Designing an antibody Fv against NXNL2

The target is human nucleoredoxin-like protein 2 (NXNL2): MVDILGERHLVTCKGATVEAEAALQNKVVALYFAAARCAPSRDFTPLLCDFYTALVAEARRPAPFEVVFVSADGSSQEMLDFMRELHGAWLALPFHDPYRHELRKRYNVTAIPKLVIVKQNGEVITNKGRKQIRERGLACFQDWVEAADIFQNFSV

The starting Fv, with heavy (HC) and light (LC) chains each numbered sequentially: VH: QVQLVQSGAEVKKPGSSVKVSCKASGGTFSSYAIHWVRQAPGQGLEWMGEIIPIFGTADYNQRFKGRVTITADESTSTAYMELSSLRSEDTAVYYCARDPEYYDYAFDIWGQGTLVTVSS VL: DIVMTQTPLSLSVTPGQPASISCRSSQSLLYSDGYTYLHWYLQKPGQSPQLLIYEVSNRFSGVPDRFSGSGSGTDFTLKISRVEAEDVGVYYCMQSTEWPYTFGQGTKLEIK

Folding the sequences together gives this model.
């Protein structure tokens, strides 16, 4: 489990609640900072969705990968609409959880969209996840999983 | 292309406040940080703080002890820096600068600067 | 706060000759992601600073290839292979590995 999420709960785009520890243990975790009204976020989100879908949803053996959306949206409804419209079947911090701001500070996020890849202990594997996906596609995941020191069989 | 255009020079008395504006053109204003950096006459550069407009929160260099307030108005694509309880050592050129996604934590575009003179 | 120390503080160079500016930080600028957030700016007379080099060695768009950056840990260098008249001004290093961001004192480059 990622240290920085502790015993927090995460939400799906349908509003269901899951425990962060159970959902994230033994996975490479991507923290995705974005917002619906940000045009670059809207441009990148479908690419991230394709990346996630190929690794997790449509893979014969799902990769140990999860995305946690950290919303900068102005309302809970705006956040959920964004997730339903463009996001993959990943998770988010609840809109009302003030920890969204603490994560931004912890990872020194100064612009969005931002994709920060972290180990289970919250240590940064890369803060350039968006750039790596754009330039290398699925190939970049192998580097992330090796850096996270997670032993699993998966198909890409 | 993004440009940052700042408000004009100001002359202020000690104990007063100044509010400098930084208007962005081009690009998506709310998605990157706007930083404030000052330069006293003949001196180097000093980082004052930042705002990321879409998050609506600012972070400050503790050296200013709560005298600085940084805000943004997304509807006008304008960031503001207000410095209160002015002293003569606050005489400086105040710059705004952009921290874009491509050059993480470097400032690629700077405003033209605003001279603030504090004199009795 | 991370203290950034530049040497020399002033440099006078004959046109066409090389120049080298050192920047030293009080602690390592290597971040846990494997990147080093050390940047170089030039402030020409009467102008705002402009970005030259980001993340130690990457030239910003439009910067001539006579400018190069190098270094690691706490020691960094900006080199100009052949100084031209347009290169006059004050050069600053800046770290953004940790808050607050801090600048070196500046190195004034002049033409002999």
């Amino acid at each position: 489990m990622v240290d920085i999420l502790g015993e927090r709960h995460l939400v799906t785009c349908k509003g269901a609640t899951v425990e962060a520890e159970a959902a994230l243990q033994n996975k490479v975790v991507a923290l995705y900072f974005a917002a619906a009204r940000c045009a670059p976020s809207r441009d990148f989100t479908p690419l991230l969705c394709d990346f996630y879908t190929a690794l997790v949803a449509e893979a014969r053996r799902p990769a140990p990968f999860e995305v946690v959306f950290v919303s900068a949206d102005g309302s809970s409804q705006e956040m959920l609409d964004f997730m339903r419209e463009l996001h993959g079947a990943w998770l988010a911090l609840p809109f009302h959880d003030p920890y969204r701001h603490e994560l931004r500070k912890r990872y020194n996020v100064t612009a969005i969209p931002k994709l920060v890849i972290v180990k289970q202990n919250g240590e940064v594997i890369t803060n350039k996840g968006r750039k790596q996906i754009r330039e290398r596609g699925l190939a970049c995941f192998q580097d992330w999983v090796e850096a996270a020191d997670i032993f699993q069989n998966f198909s890409v | 292309q993004v440009q940052l255009v700042q408000s004009g020079a100001e002359v202020k008395k000690p104990g007063s406040s100044v509010k400098v504006s930084c208007k962005a053109s081009g690009g998506t204003f709310s998605s990157y940080a706007i930083h404030w950096v000052r330069q006293a006459p003949g001196q180097g550069l000093e980082w004052m703080g930042e705002i990321i407009p879409i998050f609506g929160t600012a972070d400050y260099n503790q050296r200013f002890k709560g005298r600085v307030t940084i805000t943004a108005d997304e509807s006008t694509s304008t960031a503001y820096m207000e410095l209160s309880s002015l002293r003569s050592e606050d005489t400086a050129v105040y710059y705004c600068a952009r921290d874009p996604e491509y050059y993480d934590y470097a400032f690629d575009i700077w405003g033209q600067g605003t001279l603030v003179t504090v004199s009795s | 706060d991370i203290v950034m120390t530049q040497t020399p503080l002033s440099l006078s160079v004959t046109p066409g000759q090389p120049a080298s500016i050192s920047c030293r930080s009080s602690q390592s600028l290597l971040y846990s992601d494997g990147y080093t957030y050390l940047h170089w700016y030039l402030q020409k007379p009467g102008q705002s600073p402009q970005l030259l080099i980001y993340e130690v060695s990457n030239r910003f768009s439009g910067v001539p290839d006579r400018f190069s950056g190098s270094g690691s840990g706490t020691d960094f260098t900006l080199k100009i292979s052949r100084v031209e008249a347009e290169d006059v001004g004050v050069y600053y290093c800046m770290q953004s590995t940790e808050w607050p961001y801090t600048f070196g004192q500046g190195t004034k480059l002049e033409i002999k």

All structures and outcomes here are computed predictions, and none has been checked by experiment.

1. Q: The starting Fv has no reliable modelled pose, so its contacts are unknown. What follows from HC P100G, LC Y31W and LC Y35E? A: Predicted affinity rises, and this design becomes the reference, the running best on which later mutations are made. Of the mutated residues, only LC E35 makes steady contact, against target K128. An acid plausibly suits that lysine, though the mutations' contributions cannot be separated.

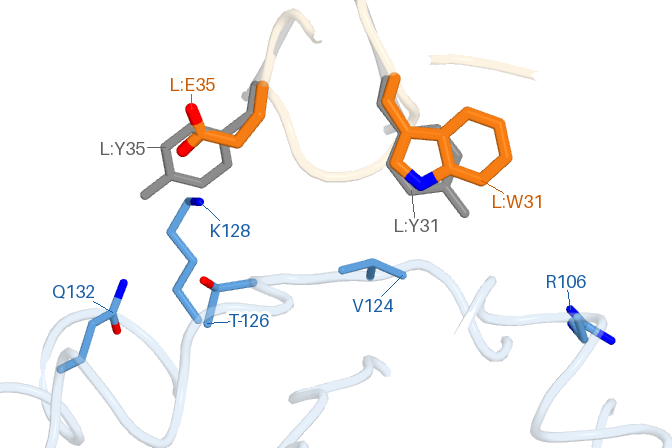
LC Y35E and Y31W near target V124, T126 and K128, with old side chains gray, new ones orange and target residues blue. The close-ups each come from a single predicted structure, whose polar contacts are dashed; some don't hold up in repeat predictions, and the text doesn't count them.

2. Q: HC I52 rests on target T110, HC E101 forms a salt bridge with target R130, and HC Y105 lies against target N108 and T110, hydrogen-bonding to the N108 backbone. What do HC I52Y, E101F and Y105N do? A: Predicted affinity falls sharply, and the reference stands. No dependable pose remains. Crowding, lost charge pairing and lost aromatic packing could each contribute.

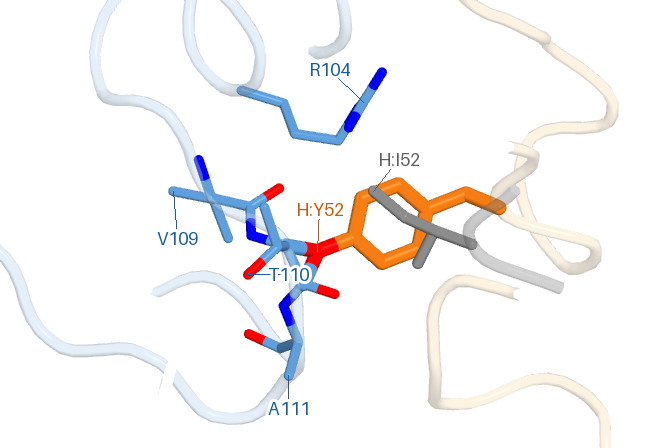
HC I52Y beside target R104, V109 and T110.

3. Q: HC D99 and LC Y101 graze target T110, HC E101 pairs with target R130, and LC Y37 hydrogen-bonds to target N127. How do HC D99Q and E101Y fare with LC Y37T and Y101Q? A: The modelled interface deteriorates severely, and the mutations are dropped. The Fv cannot be placed reliably, perhaps because several polar contacts are disturbed at once.

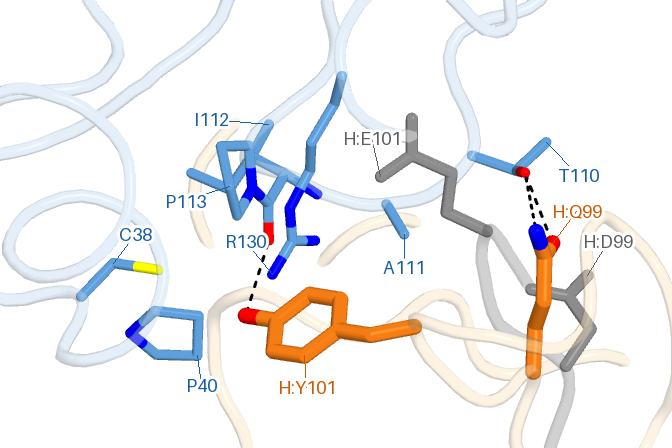
HC E101Y and D99Q near target T110, A111 and R130.

4. Q: HC Y32 sits against target A111 and HC Y102 brushes target R130 and R134, while HC G100 and LC W31 lack steady contacts. What comes of HC Y32F, G100S and Y102D with LC W31Y? A: Predicted affinity increases, giving a new reference. HC D102 forms a salt bridge with target R130, a possible source of the gain. HC F32 and S100 touch the target only lightly, and LC Y31 stays free. Elsewhere, HC I54 reaches target A72, and HC D104 loses its bridge to target K114.

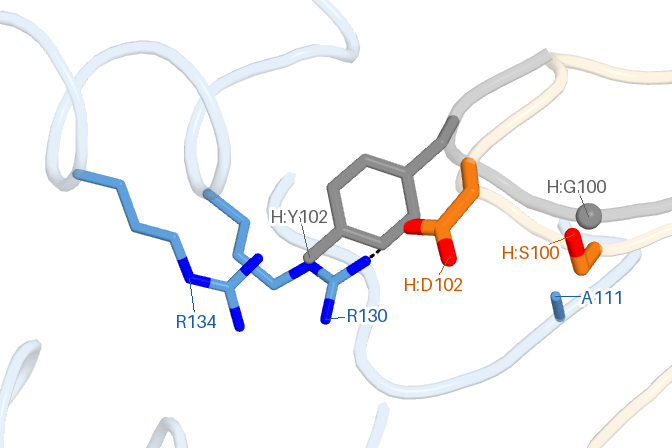
HC Y102D and G100S with target A111, R130 and R134.

5. Q: HC F32 skims target T110 and A111, HC S100 skims A111 too, and HC D102 pairs with target R130. What happens with HC F32W, S100G and D102Y? A: The set is computed to be strongly unfavorable and is discarded. No trustworthy pose emerges. Since design 1 accommodates HC G100 and Y102, the bulky tryptophan is the likeliest cause, although it is not tested alone.

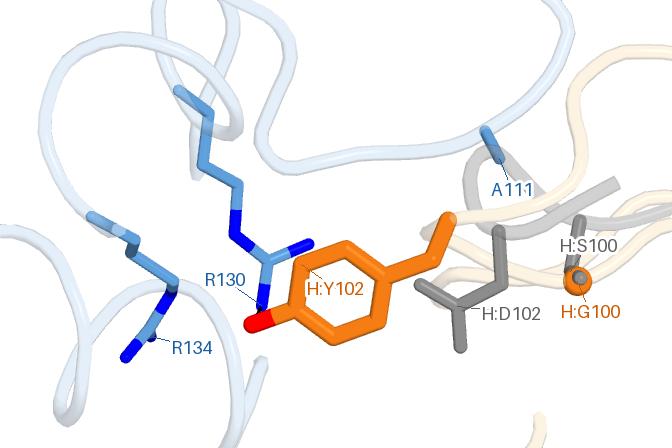
HC D102Y and S100G with target A111, R130 and R134.

6. Q: HC F32 and D102 hold those same contacts, HC I54 lies against target R37, A72 and I112, and HC Y103 has no steady partner. What about HC F32Y, I54Y, D102Y and Y103G? A: The modelled interface improves, and this becomes the reference. The backbones of HC Y102 and G103 hydrogen-bond to target K114, and HC Y102 leans on target R130 and K131. HC Y54 retains target A72 and I112, while HC Y32 remains marginal. Glycine may let the loop present its backbone, offsetting the lost salt bridges to target R130.

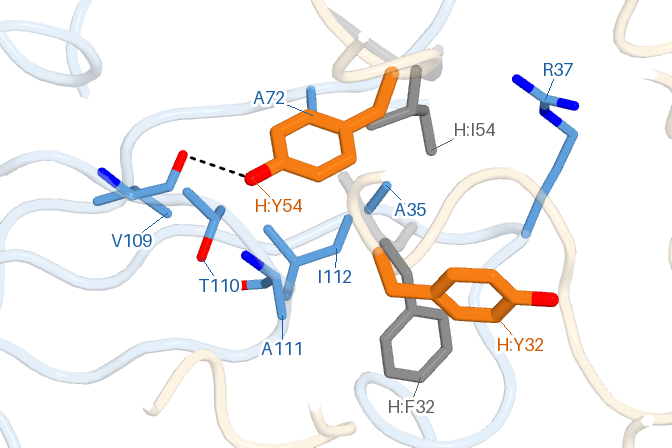
HC I54Y and F32Y among target R37, A72, A111 and I112.

7. Q: HC Y54 contacts target A72 and I112, HC Y102 engages target K114, R130 and K131, and HC Y105 holds target N108 and T110. Where do HC Y54I, Y102E and Y105W lead? A: Predicted affinity rises greatly, and all three enter the reference. HC W105 keeps the tyrosine's contacts, including the backbone hydrogen bond, and adds target N127. HC I54 fits against target A35, R37, A72 and I112, and neighboring HC F55 reaches target F33. HC E102 has no steady partner and the backbone bonds to target K114 disappear, so better packing is the likelier explanation.

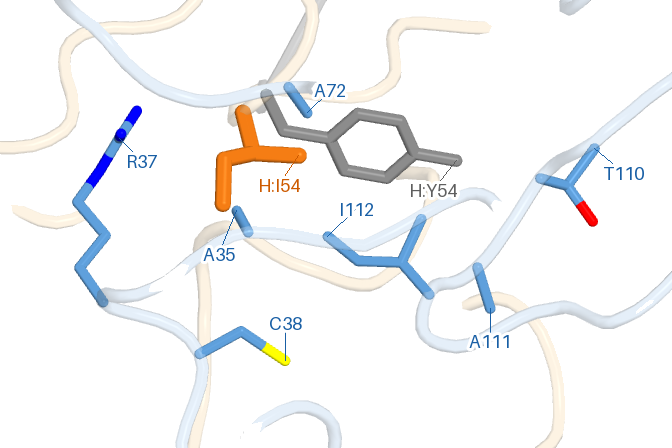
HC Y54I among target A35, R37, A72 and I112.

8. Q: Neither HC E101 nor HC G103 now contacts the target steadily. What is the effect of HC E101G and G103S? A: Predicted affinity decreases slightly, so the reference stays. HC S103 hydrogen-bonds to the target N127 backbone and touches target K128, HC G101 grazes target A111, and HC E102 pairs with target R130. Losses may outweigh these gains: HC D104 no longer bridges to target K128, and HC F55 leaves target F33.

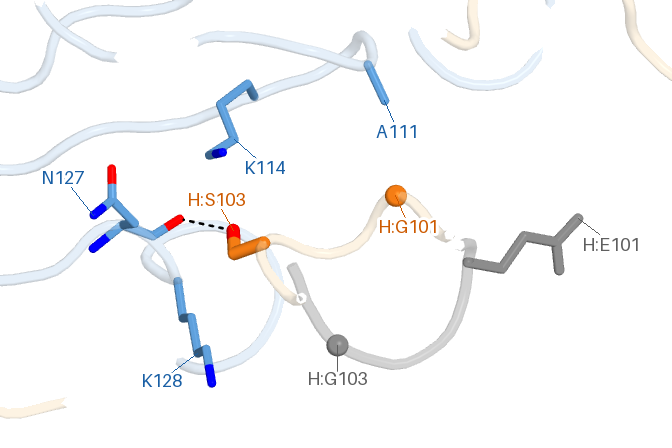
HC G103S and E101G near target A111, N127 and K128, with the old binder laid onto the new pose.

9. Q: HC T28 has no lasting target contact. What does HC T28D do alone? A: It is computed to be unfavorable and is not kept. HC D28 meets target P40 and HC I54 gains target C38, but HC F55 loses target F33 and LC W99 loses target K105. A new contact at one edge may cost aromatic packing elsewhere.

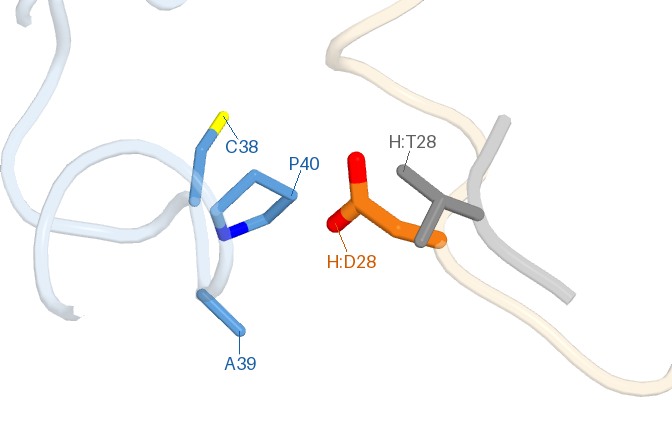
HC T28D beside target C38, A39 and P40.

10. Q: HC F55 lies against target F33, A72, R104 and I112, while HC T57 touches target H101 and hydrogen-bonds to target R104. What if HC F55W and T57E accompany HC T28D? A: Predicted affinity is about unchanged, and the reference holds. HC E57 hydrogen-bonds to target H101 and forms a salt bridge with target R104, and HC D28 bonds to the target A39 backbone. HC W55 trades target I112 for R100 and H101. The added mutations appear to offset the cost of HC T28D.

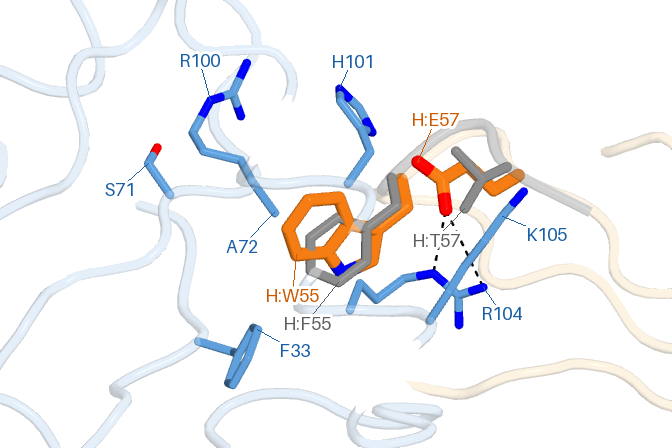
HC F55W and T57E near target F33, H101 and R104.

11. Q: With HC T28 still free and HC T57 against target H101 and R104, how do just HC T28D and T57E compare? A: The modelled interface is about as good as the reference, which remains. Both acids make the same contacts as in design 10. Comparison with design 9 suggests that HC T57E supplies the compensation, probably by pairing with the arginine, and that the tryptophan is dispensable.

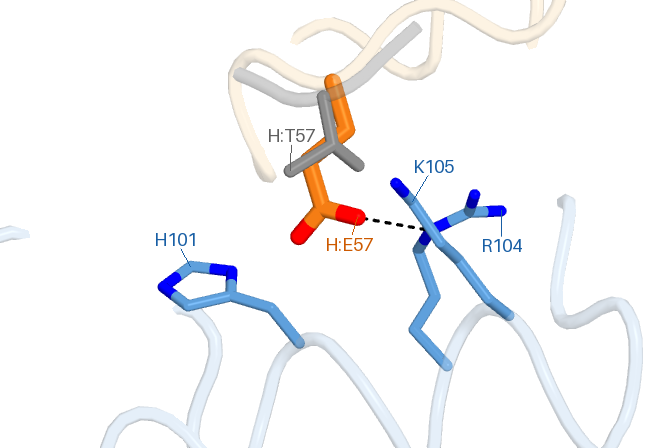
HC T57E with target H101, R104 and K105.

12. Q: HC G27, like HC T28, has no steady partner, and HC T57 contacts target H101 and R104. What results from HC G27Y, T28D and T57E? A: Predicted affinity increases slightly, and the reference takes all three. The acids repeat their contacts, while HC Y27 makes no stable one. Only this tyrosine distinguishes the design from the previous one, so its benefit may be indirect, perhaps through loop shape.

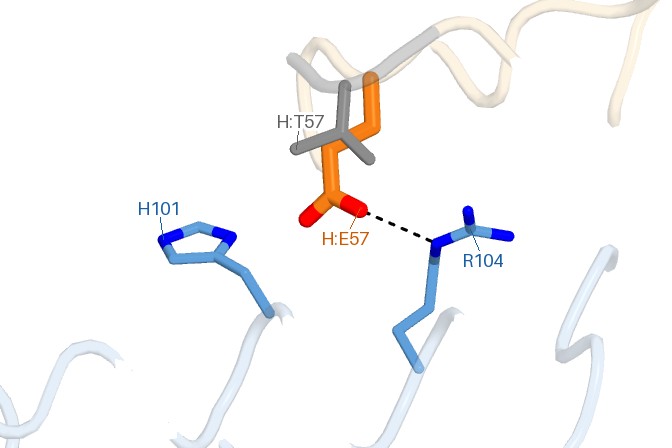
HC T57E beside target H101 and R104.

13. Q: HC F55 now rests on target F33, A72 and R104, whereas LC T97 and E98 lack steady contacts. What do HC F55W, LC T97Y and LC E98Q bring? A: Predicted affinity hardly moves, and none is retained. HC W55 adds target R100 and H101, the new LC residues stay unengaged, and HC E101 regains its bridge to target R130. Extra contacts evidently need not mean a better prediction.

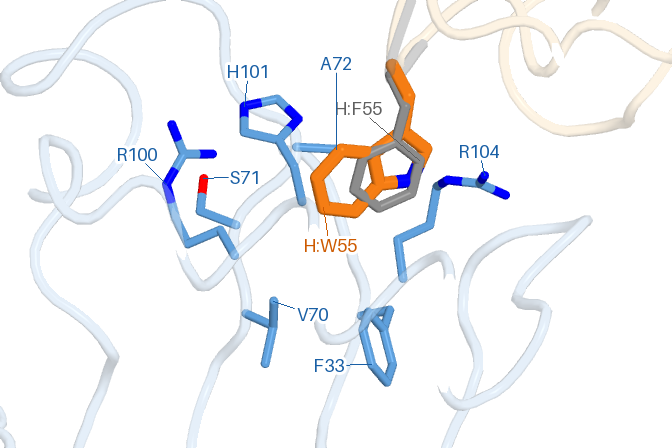
HC F55W among target F33, R100, H101 and R104.

14. Q: HC I52 touches target R104 and T110, with HC F55 and LC E98 as before. How does the combination of HC I52L, HC F55W and LC E98Q fare? A: It is computed to be roughly neutral, leaving the reference in place. HC W55 spreads further and hydrogen-bonds to target H101, but HC L52 contacts only target T110, and HC E57 loses its bridge to target R104. These changes may cancel.

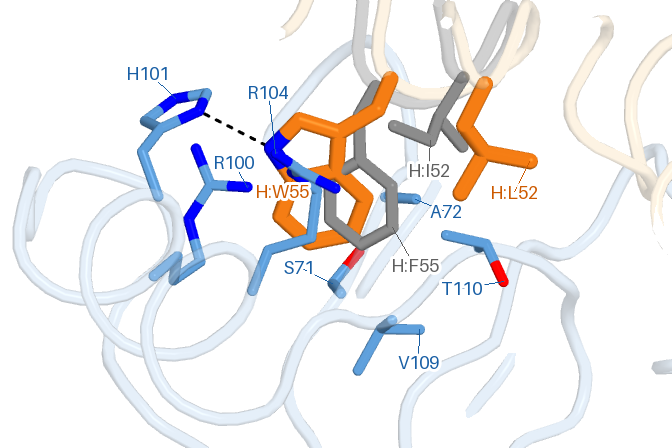
HC F55W and I52L near target H101, R104 and T110.

15. Q: LC H39 and E98 have no steady partners, and HC F55 still meets target F33, A72 and R104. What follows from HC F55W with LC H39Y and E98Q? A: Predicted affinity stays level, and the reference is unchanged. HC W55 again reaches target R100 and H101, neither new LC residue engages, and HC D99 loses its packing against target T110. The larger ring seems to offer no net advantage.

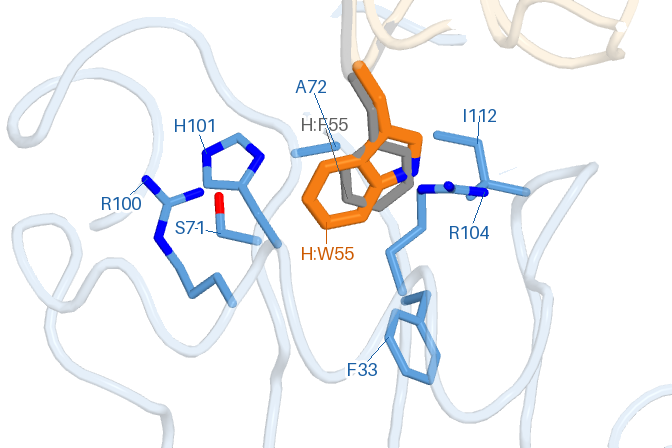
HC F55W with target F33, A72, H101 and R104.

16. Q: HC I52 contacts target R104 and T110, and HC I54 contacts target A35, R37, C38, A72 and I112. What do HC I52L and I54V change? A: The modelled interface improves slightly, and both are kept. HC L52 lies on target V109 and T110. HC V54 retains target C38, A72 and I112, and its backbone hydrogen-bonds to target R37. HC E50 gains a bridge to target R104, while HC D28 loses its bond to target A39. The smaller valine may let the loop settle closer.

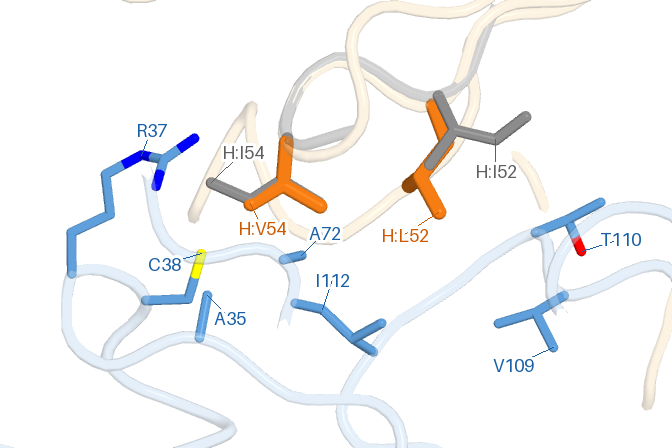
HC I54V and I52L among target R37, C38, V109 and T110.

Design 16 is the best overall, with a confidently modelled interface and predicted affinity far above the start: VH: QVQLVQSGAEVKKPGSSVKVSCKASGYDFSSYAIHWVRQAPGQGLEWMGEILPVFGEADYNQRFKGRVTITADESTSTAYMELSSLRSEDTAVYYCARDSEEGDWAFDIWGQGTLVTVSS VL: DIVMTQTPLSLSVTPGQPASISCRSSQSLLYSDGETYLHWYLQKPGQSPQLLIYEVSNRFSGVPDRFSGSGSGTDFTLKISRVEAEDVGVYYCMQSTEWPYTFGQGTKLEIK

It carries HC G27Y, T28D, I52L, I54V, T57E, P100S, Y102E, Y103G and Y105W, plus LC Y35E.

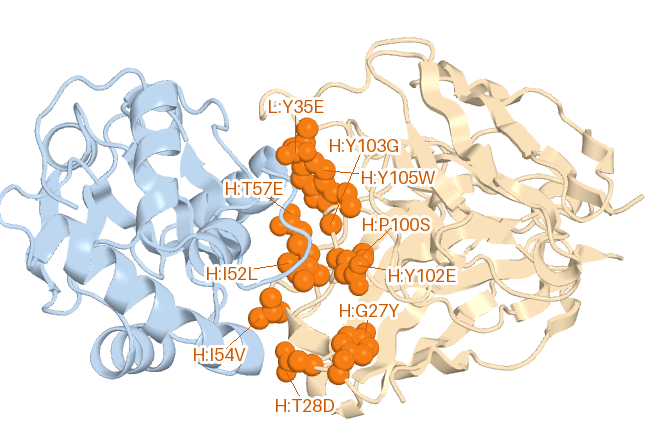
The final complex, with the target pale blue, the binder pale orange and side chains that differ from the start as orange spheres.

The predictions favor a binder that fits closely along target N108 to I112. HC S31 and A33 make backbone-to-backbone hydrogen bonds there, and HC D99 bonds to target T110. A large aromatic at HC 105, tryptophan in the best design, covers target N108 and T110, while LC W99 and Y101 hydrogen-bond to that asparagine. Nearby packing favors compact aliphatic side chains at HC 52 and 54, and phenylalanine suffices at HC 55.

Around this core, the models favor acids facing basic target residues: HC E50 and D59 at R104, HC E74 at R37, HC D104 at K114 and K128, and LC E35 and E55 at K128. A salt bridge to target R130 appears optional. The predictions disfavor HC T28D alone, and they suggest caution with tryptophan at HC 32, tyrosine at HC 52, a small polar residue at HC 105, or replacing HC D99, LC Y37 and LC Y101, although those mutations appear only in combinations. The same caution applies to aromatics at HC 101.